Our target is a bacterial cytidine deaminase, an enzyme that converts cytidine to uridine. The site lies along a helix near its amino terminus and takes in the neighboring strands and a short loop.

Here is the target sequence: MNELEEKLFLLAKDHLADAYSPYSHFHVASALVTDAGEIFTGVNIENSSFGLTNCAERTAIFSWVNAGRTGKIKCLLIIGNTDRPISPCGACRQVMSEFMAPETEVILTDSQGDYERFTVEQLIPYHFTEKDIQDGANK

We start from this helical minibinder of 65 residues: DAEMERRLLLDVLRYFVRRYRMWRARGEHRLARSAAESVRMLMREAREAGLEEEGRRILREMGYQ

Folding the sequences together gives this model.
Amino acid sequence: MNELEEKLFLLAKDHLADAYSPYSHFHVASALVTDAGEIFTGVNIENSSFGLTNCAERTAIFSWVNAGRTGKIKCLLIIGNTDRPISPCGACRQVMSEFMAPETEVILTDSQGDYERFTVEQLIPYHFTEKDIQDGANK
Amino acid sequence: DAEMERRLLLDVLRYFVRRYRMWRARGEHRLARSAAESVRMLMREAREAGLEEEGRRILREMGYQ
């Protein structure tokens, strides 16, 4: 990871302590940085009705939107209290595609510092993009 | 860029100073110690980046040590 990504990792790792996960005990945190250098963080916030649970990456993105949605998201990092990097769920991938450019980097990490690097478009199944759907229909 | 990275370093330093103070106020001494370790690491990085004076000013302004 480069220096920027290492800072996001430090912030997100520390923020794991703030996760509200009384049901699964699965702690997730996220940190994003904008092209202006602004930082937004989020943790997962569980609910006993699981459909109402809000994931860490959505919390971070929504915090950026709530602050005025200034600039563009340059990088988003996700950390779990796991022994391997975690993947965002389908709903979180959809939210990422709404607010982040296809080429924007997403770093998936664990609490040990293992990581996997993707772009937003790589996290969306390739047949789910508007272009891929059109290309598939024409072929 | 280099300017964004310098500002980010100082912002992250401020974050961990706040976390240290918060955990101490809550009596969470293990978490406060962990935050203090992060502050020390970020101060070493600040010295290496030529930001020691700015880093020490942050610590003084926020009442750290």

Every structure and outcome here is a prediction, not a measurement. We compare each trial with the reference, meaning the best design so far.

We begin with L8E. The binder with this swap should bind far less avidly than the reference. Leu8, on the binder's first helix, rests against the target's Leu4, Lys7 and Ile39; with glutamate, no reliable binding arrangement emerges. The likely cost is burying a charge among greasy side chains.

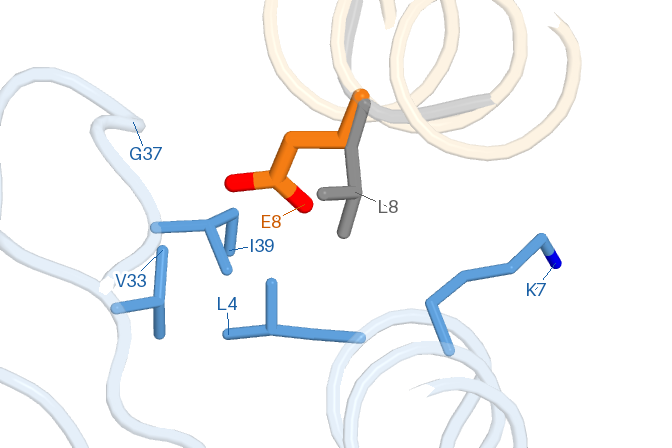
L8E laid onto the reference pose, with the old side chain gray, the new one orange, and target residues including Leu4, Lys7 and Ile39 blue. Only one of the repeated predictions is pictured each time, with dashes for its possible hydrogen bonds; the text goes by what most predictions agree on, which may be fewer bonds.

The E61D swap is predicted to be about neutral for affinity. This position, on the binder's third helix, makes no lasting contact with the target before or after, so shortening the acid probably matters little. We keep the reference.

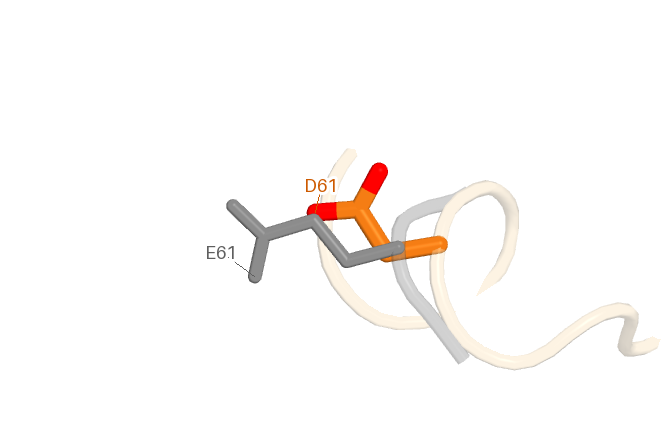
E61D, with no target residue near enough to draw.

Next, M4Q: a large loss in predicted affinity. Met4, early in the binder's first helix, lies against the target's Asp35 and Gly37. Glutamine still touches Gly37 and hydrogen-bonds to the backbone of Asp35. Apparently that bond is a poor trade for methionine's nonpolar packing.

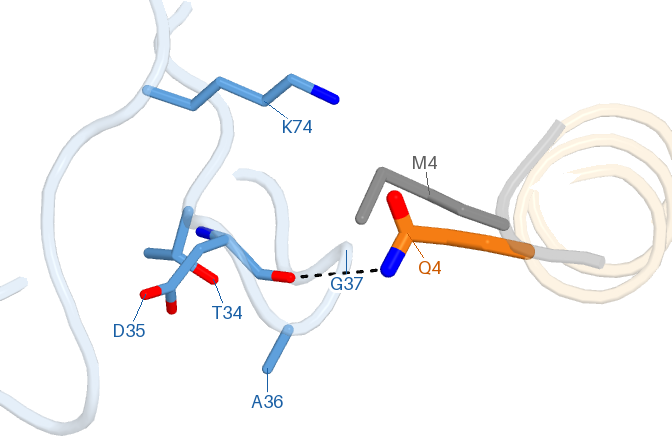
M4Q beside target residues Asp35, Ala36 and Gly37.

With L8R, the binder should bind much less avidly than the reference. Leucine's fit against the target's Leu4, Lys7 and Ile39 gives way to an uncertain placement. Both charges have now fared badly here, which suggests a need for hydrophobicity.

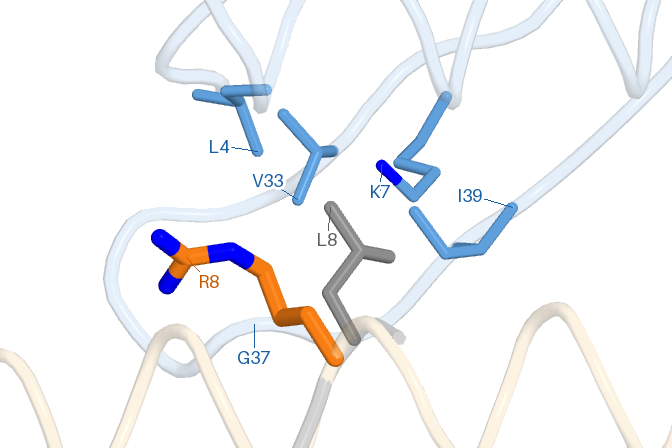
L8R overlaid on the reference pose, near target Leu4, Lys7 and Ile39.

The V12A swap sharply reduces predicted affinity. The binder's Val12, a helical turn beyond Leu8, touches the target's Lys7 and Leu11, whereas the alanine variant cannot be placed with confidence. Alanine is nonpolar too, but probably too small to fill the space.

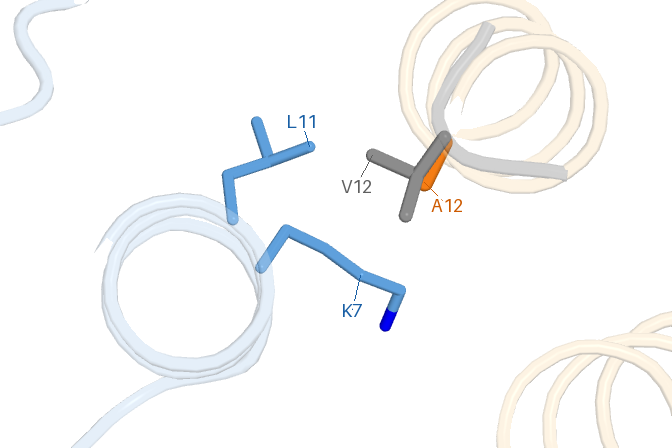
V12A on the reference pose, with target Lys7 and Leu11.

Now E5D: essentially no change in predicted affinity. Glu5, on the binder's first helix, sits close to the target's Glu3, and so does aspartate. Any repulsion between the like charges presumably persists, and the reference stays.

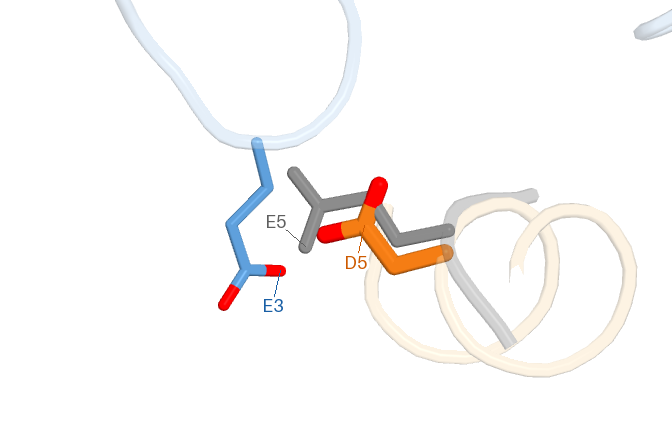
E5D beside target Glu3.

The binder with R19L should hold the target far less tightly than the reference does. Its Arg19, further along the first helix, leans on the target's Asp14 and forms salt bridges with Asp14 and Asp18. Leucine cannot pair with those acids, which may be why no dependable complex appears.

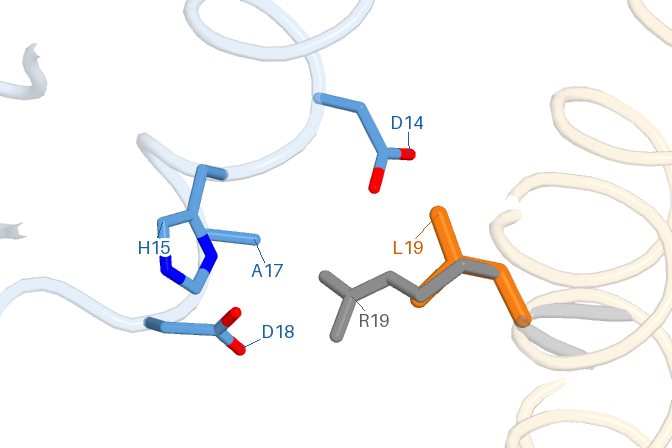
R19L on the reference pose, facing target Asp14 and Asp18.

The R7E swap is expected to cut affinity greatly. Arg7, on the binder's first helix, hydrogen-bonds to the backbone of the target's loop residue Ala36; the variant's placement is uncertain. Glutamate cannot donate such a bond, so an anchor on the loop is probably lost.

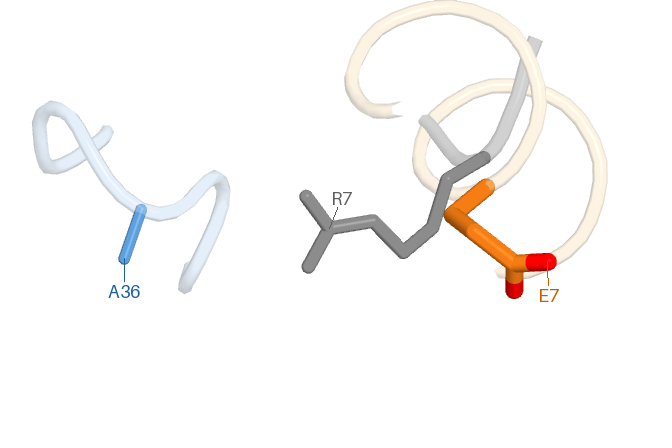
R7E near target Ala36.

For R19E, we see a large loss in computed affinity. Arginine's salt bridges to the target's Asp14 and Asp18 become impossible, and the binder finds no clear position. An acid facing two acids plausibly turns attraction into repulsion.

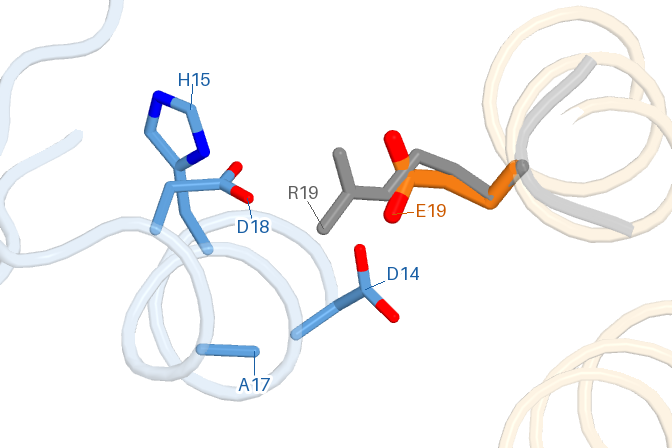
R19E overlaid on the reference pose, by target Asp14 and Asp18.

With Y15R, binding should be far weaker than with the reference. Tyr15, midway along the binder's first helix, contacts the target's Leu11 and Asp14 and hydrogen-bonds to the latter. Arginine could in principle pair with that acid, yet it yields no convincing pose. Perhaps its charge is a poor neighbor for Leu11.

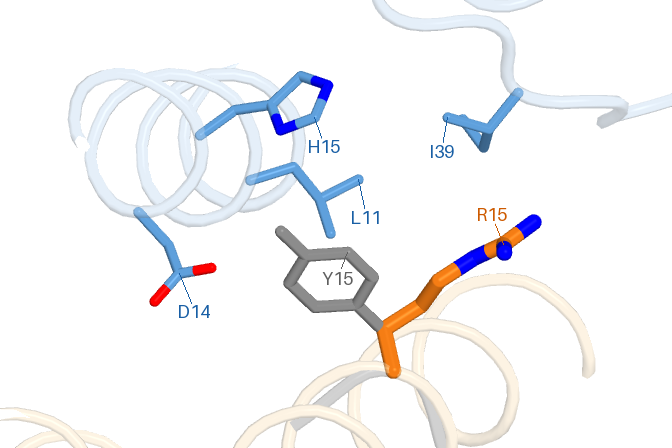
Y15R on the reference pose, among target Leu11, Asp14, His15 and Ile39.

The Y15N swap also lowers predicted affinity steeply. Where tyrosine spans the target's Leu11 and Asp14, asparagine leaves the binding arrangement unresolved. It can make hydrogen bonds, but likely offers too little nonpolar surface to cover that leucine.

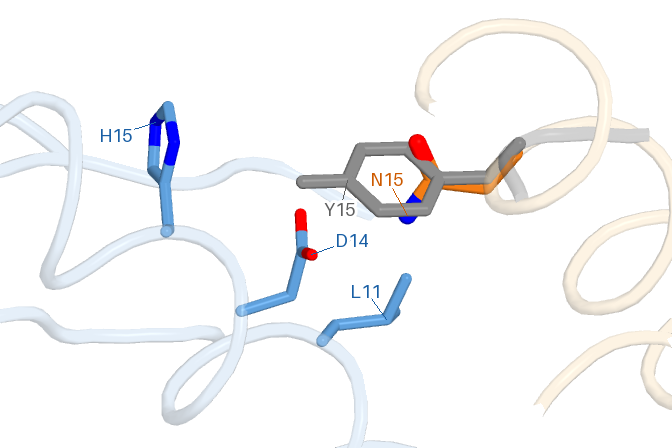
Y15N on the reference pose, near target Leu11, Asp14 and His15.

Then R19H: a large drop in modelled affinity. No trustworthy pose replaces the one in which arginine bridges the target's Asp14 and Asp18. Histidine is shorter and mostly uncharged, so together with leucine and glutamate it points to a need for reach and positive charge. Our reference is still the starting design.

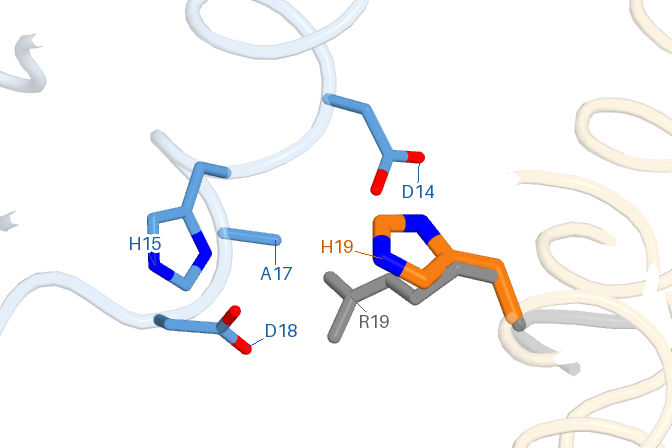
R19H laid onto the reference pose, opposite target Asp14 and Asp18.

The binder with Y15I should bind more avidly than the reference. Isoleucine gives up tyrosine's contacts with the target's Asp14, hydrogen bond included, but stays against Leu11. Elsewhere, the binder's Met4, Phe16 and Arg19 pick up the target's Ala36, Leu11 and His15, respectively, while binder Leu8 loses touch with target Lys7.

Set beside arginine and asparagine, this suggests that nonpolar packing matters more at binder position 15 than the hydrogen bond does, though the surrounding shifts may contribute. We carry Y15I forward in the new reference.

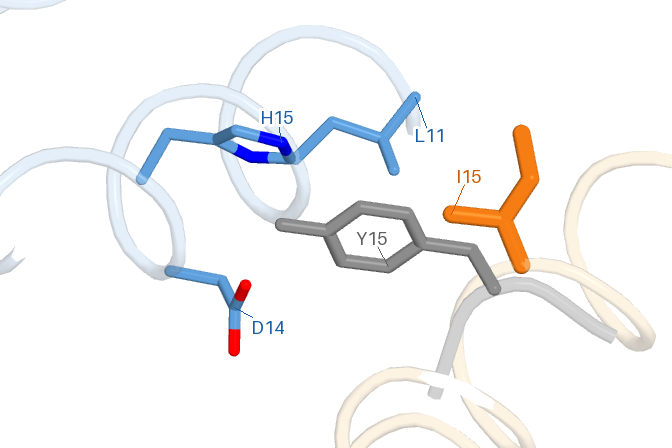
Y15I with target Leu11, Asp14 and His15.

The W23N swap reduces predicted affinity. In the current reference, Trp23, late in the binder's first helix, hydrogen-bonds to the target's Asp14 and lies over Asp14 and Ala17. Asparagine makes no persistent contact, probably because it is too short. Binder Arg19 gains a hydrogen bond to the backbone of target Asp14, apparently without making up the difference, so tryptophan stays.

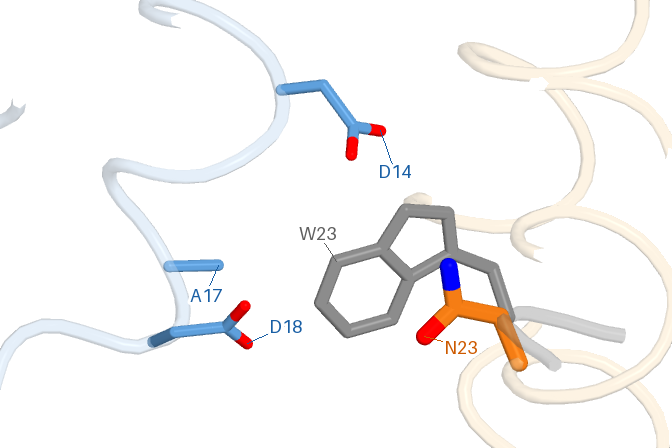
W23N near target Asp14, Ala17 and Asp18.

Next, L8D: a heavy loss in predicted affinity. The reference's Leu8 rests on the target's Ile39, while the aspartate variant has no well-defined pose. As with glutamate and arginine, a charge seems ill suited to this nonpolar patch.

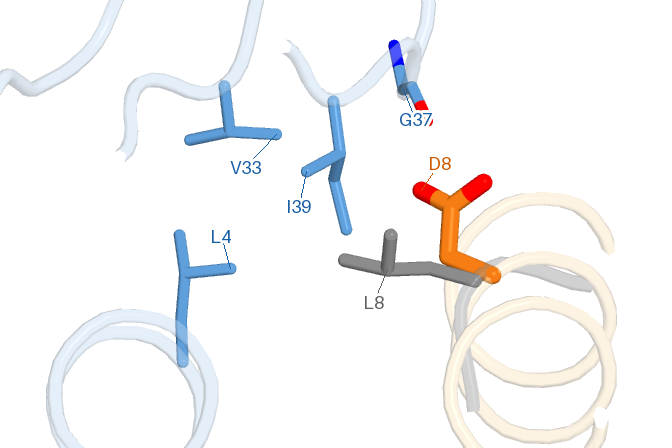
L8D on the reference pose, by target Leu4, Val33, Gly37 and Ile39.

The binder with D11N should bind more avidly than the reference. Asp11, on its first helix, has no stable contact with the target, but asparagine hydrogen-bonds to the backbone of target Gly37. The two side chains are nearly the same size, so the likely advantage is trading a negative charge for an amide that can donate a hydrogen bond.

The binder's Met4, Leu8 and Val12 also gain contacts with the target's Lys74, Lys7 and Ile39, respectively, while binder Leu31 leaves target Ala17. We keep this swap.

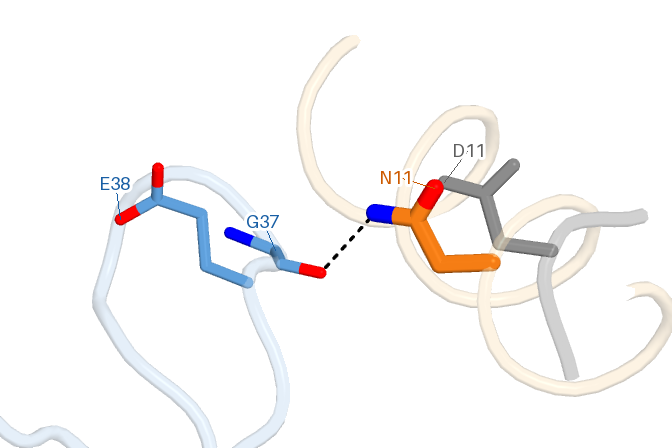
D11N beside target Gly37 and Glu38.

The best design overall is therefore D11N+Y15I, which has a confidently modelled interface and is predicted to bind far better than the start.

Here is its sequence: DAEMERRLLLNVLRIFVRRYRMWRARGEHRLARSAAESVRMLMREAREAGLEEEGRRILREMGYQ

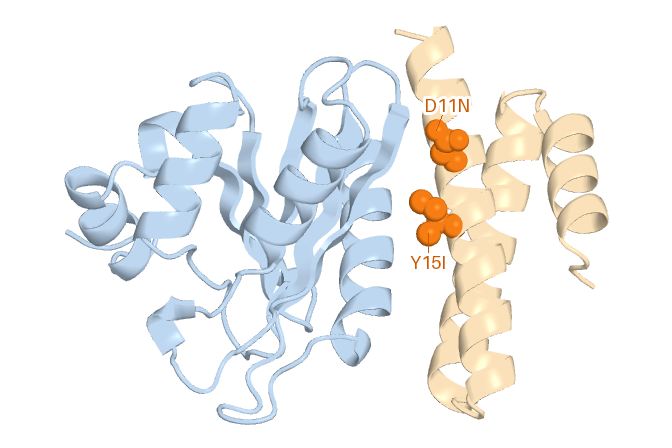
The whole final complex, with the target pale blue, the binder pale orange, and the side chains changed by D11N+Y15I as orange spheres.

So what does this target want? The predictions favor a binder helix with a nonpolar stripe: Leu8, Val12, Ile15 and Phe16, covering the target's Leu4, Lys7, Leu10, Leu11 and Ile39. At one end, they favor the binder's Met4 lying against the target's loop, with Arg7 and Asn11 as hydrogen-bond donors to the target backbone at Ala36 and Gly37. At the other, they favor a long positive side chain, binder Arg19, facing target Asp14 and Asp18, and a large aromatic one, binder Trp23, over target Asp14 and Ala17.

The binder's Arg26 also pairs with target Asp18, and its second helix adds contacts through Met41, Leu42 and Glu45, but these residues, like Phe16, are untested. Shortening the acids at binder positions 5 and 61 makes little predicted difference.

In the binder, the predictions argue against charge at position 8, polar replacements at 4 and 15, smaller side chains at 12 and 23, reversing the charge at 7, and giving up the arginine at 19.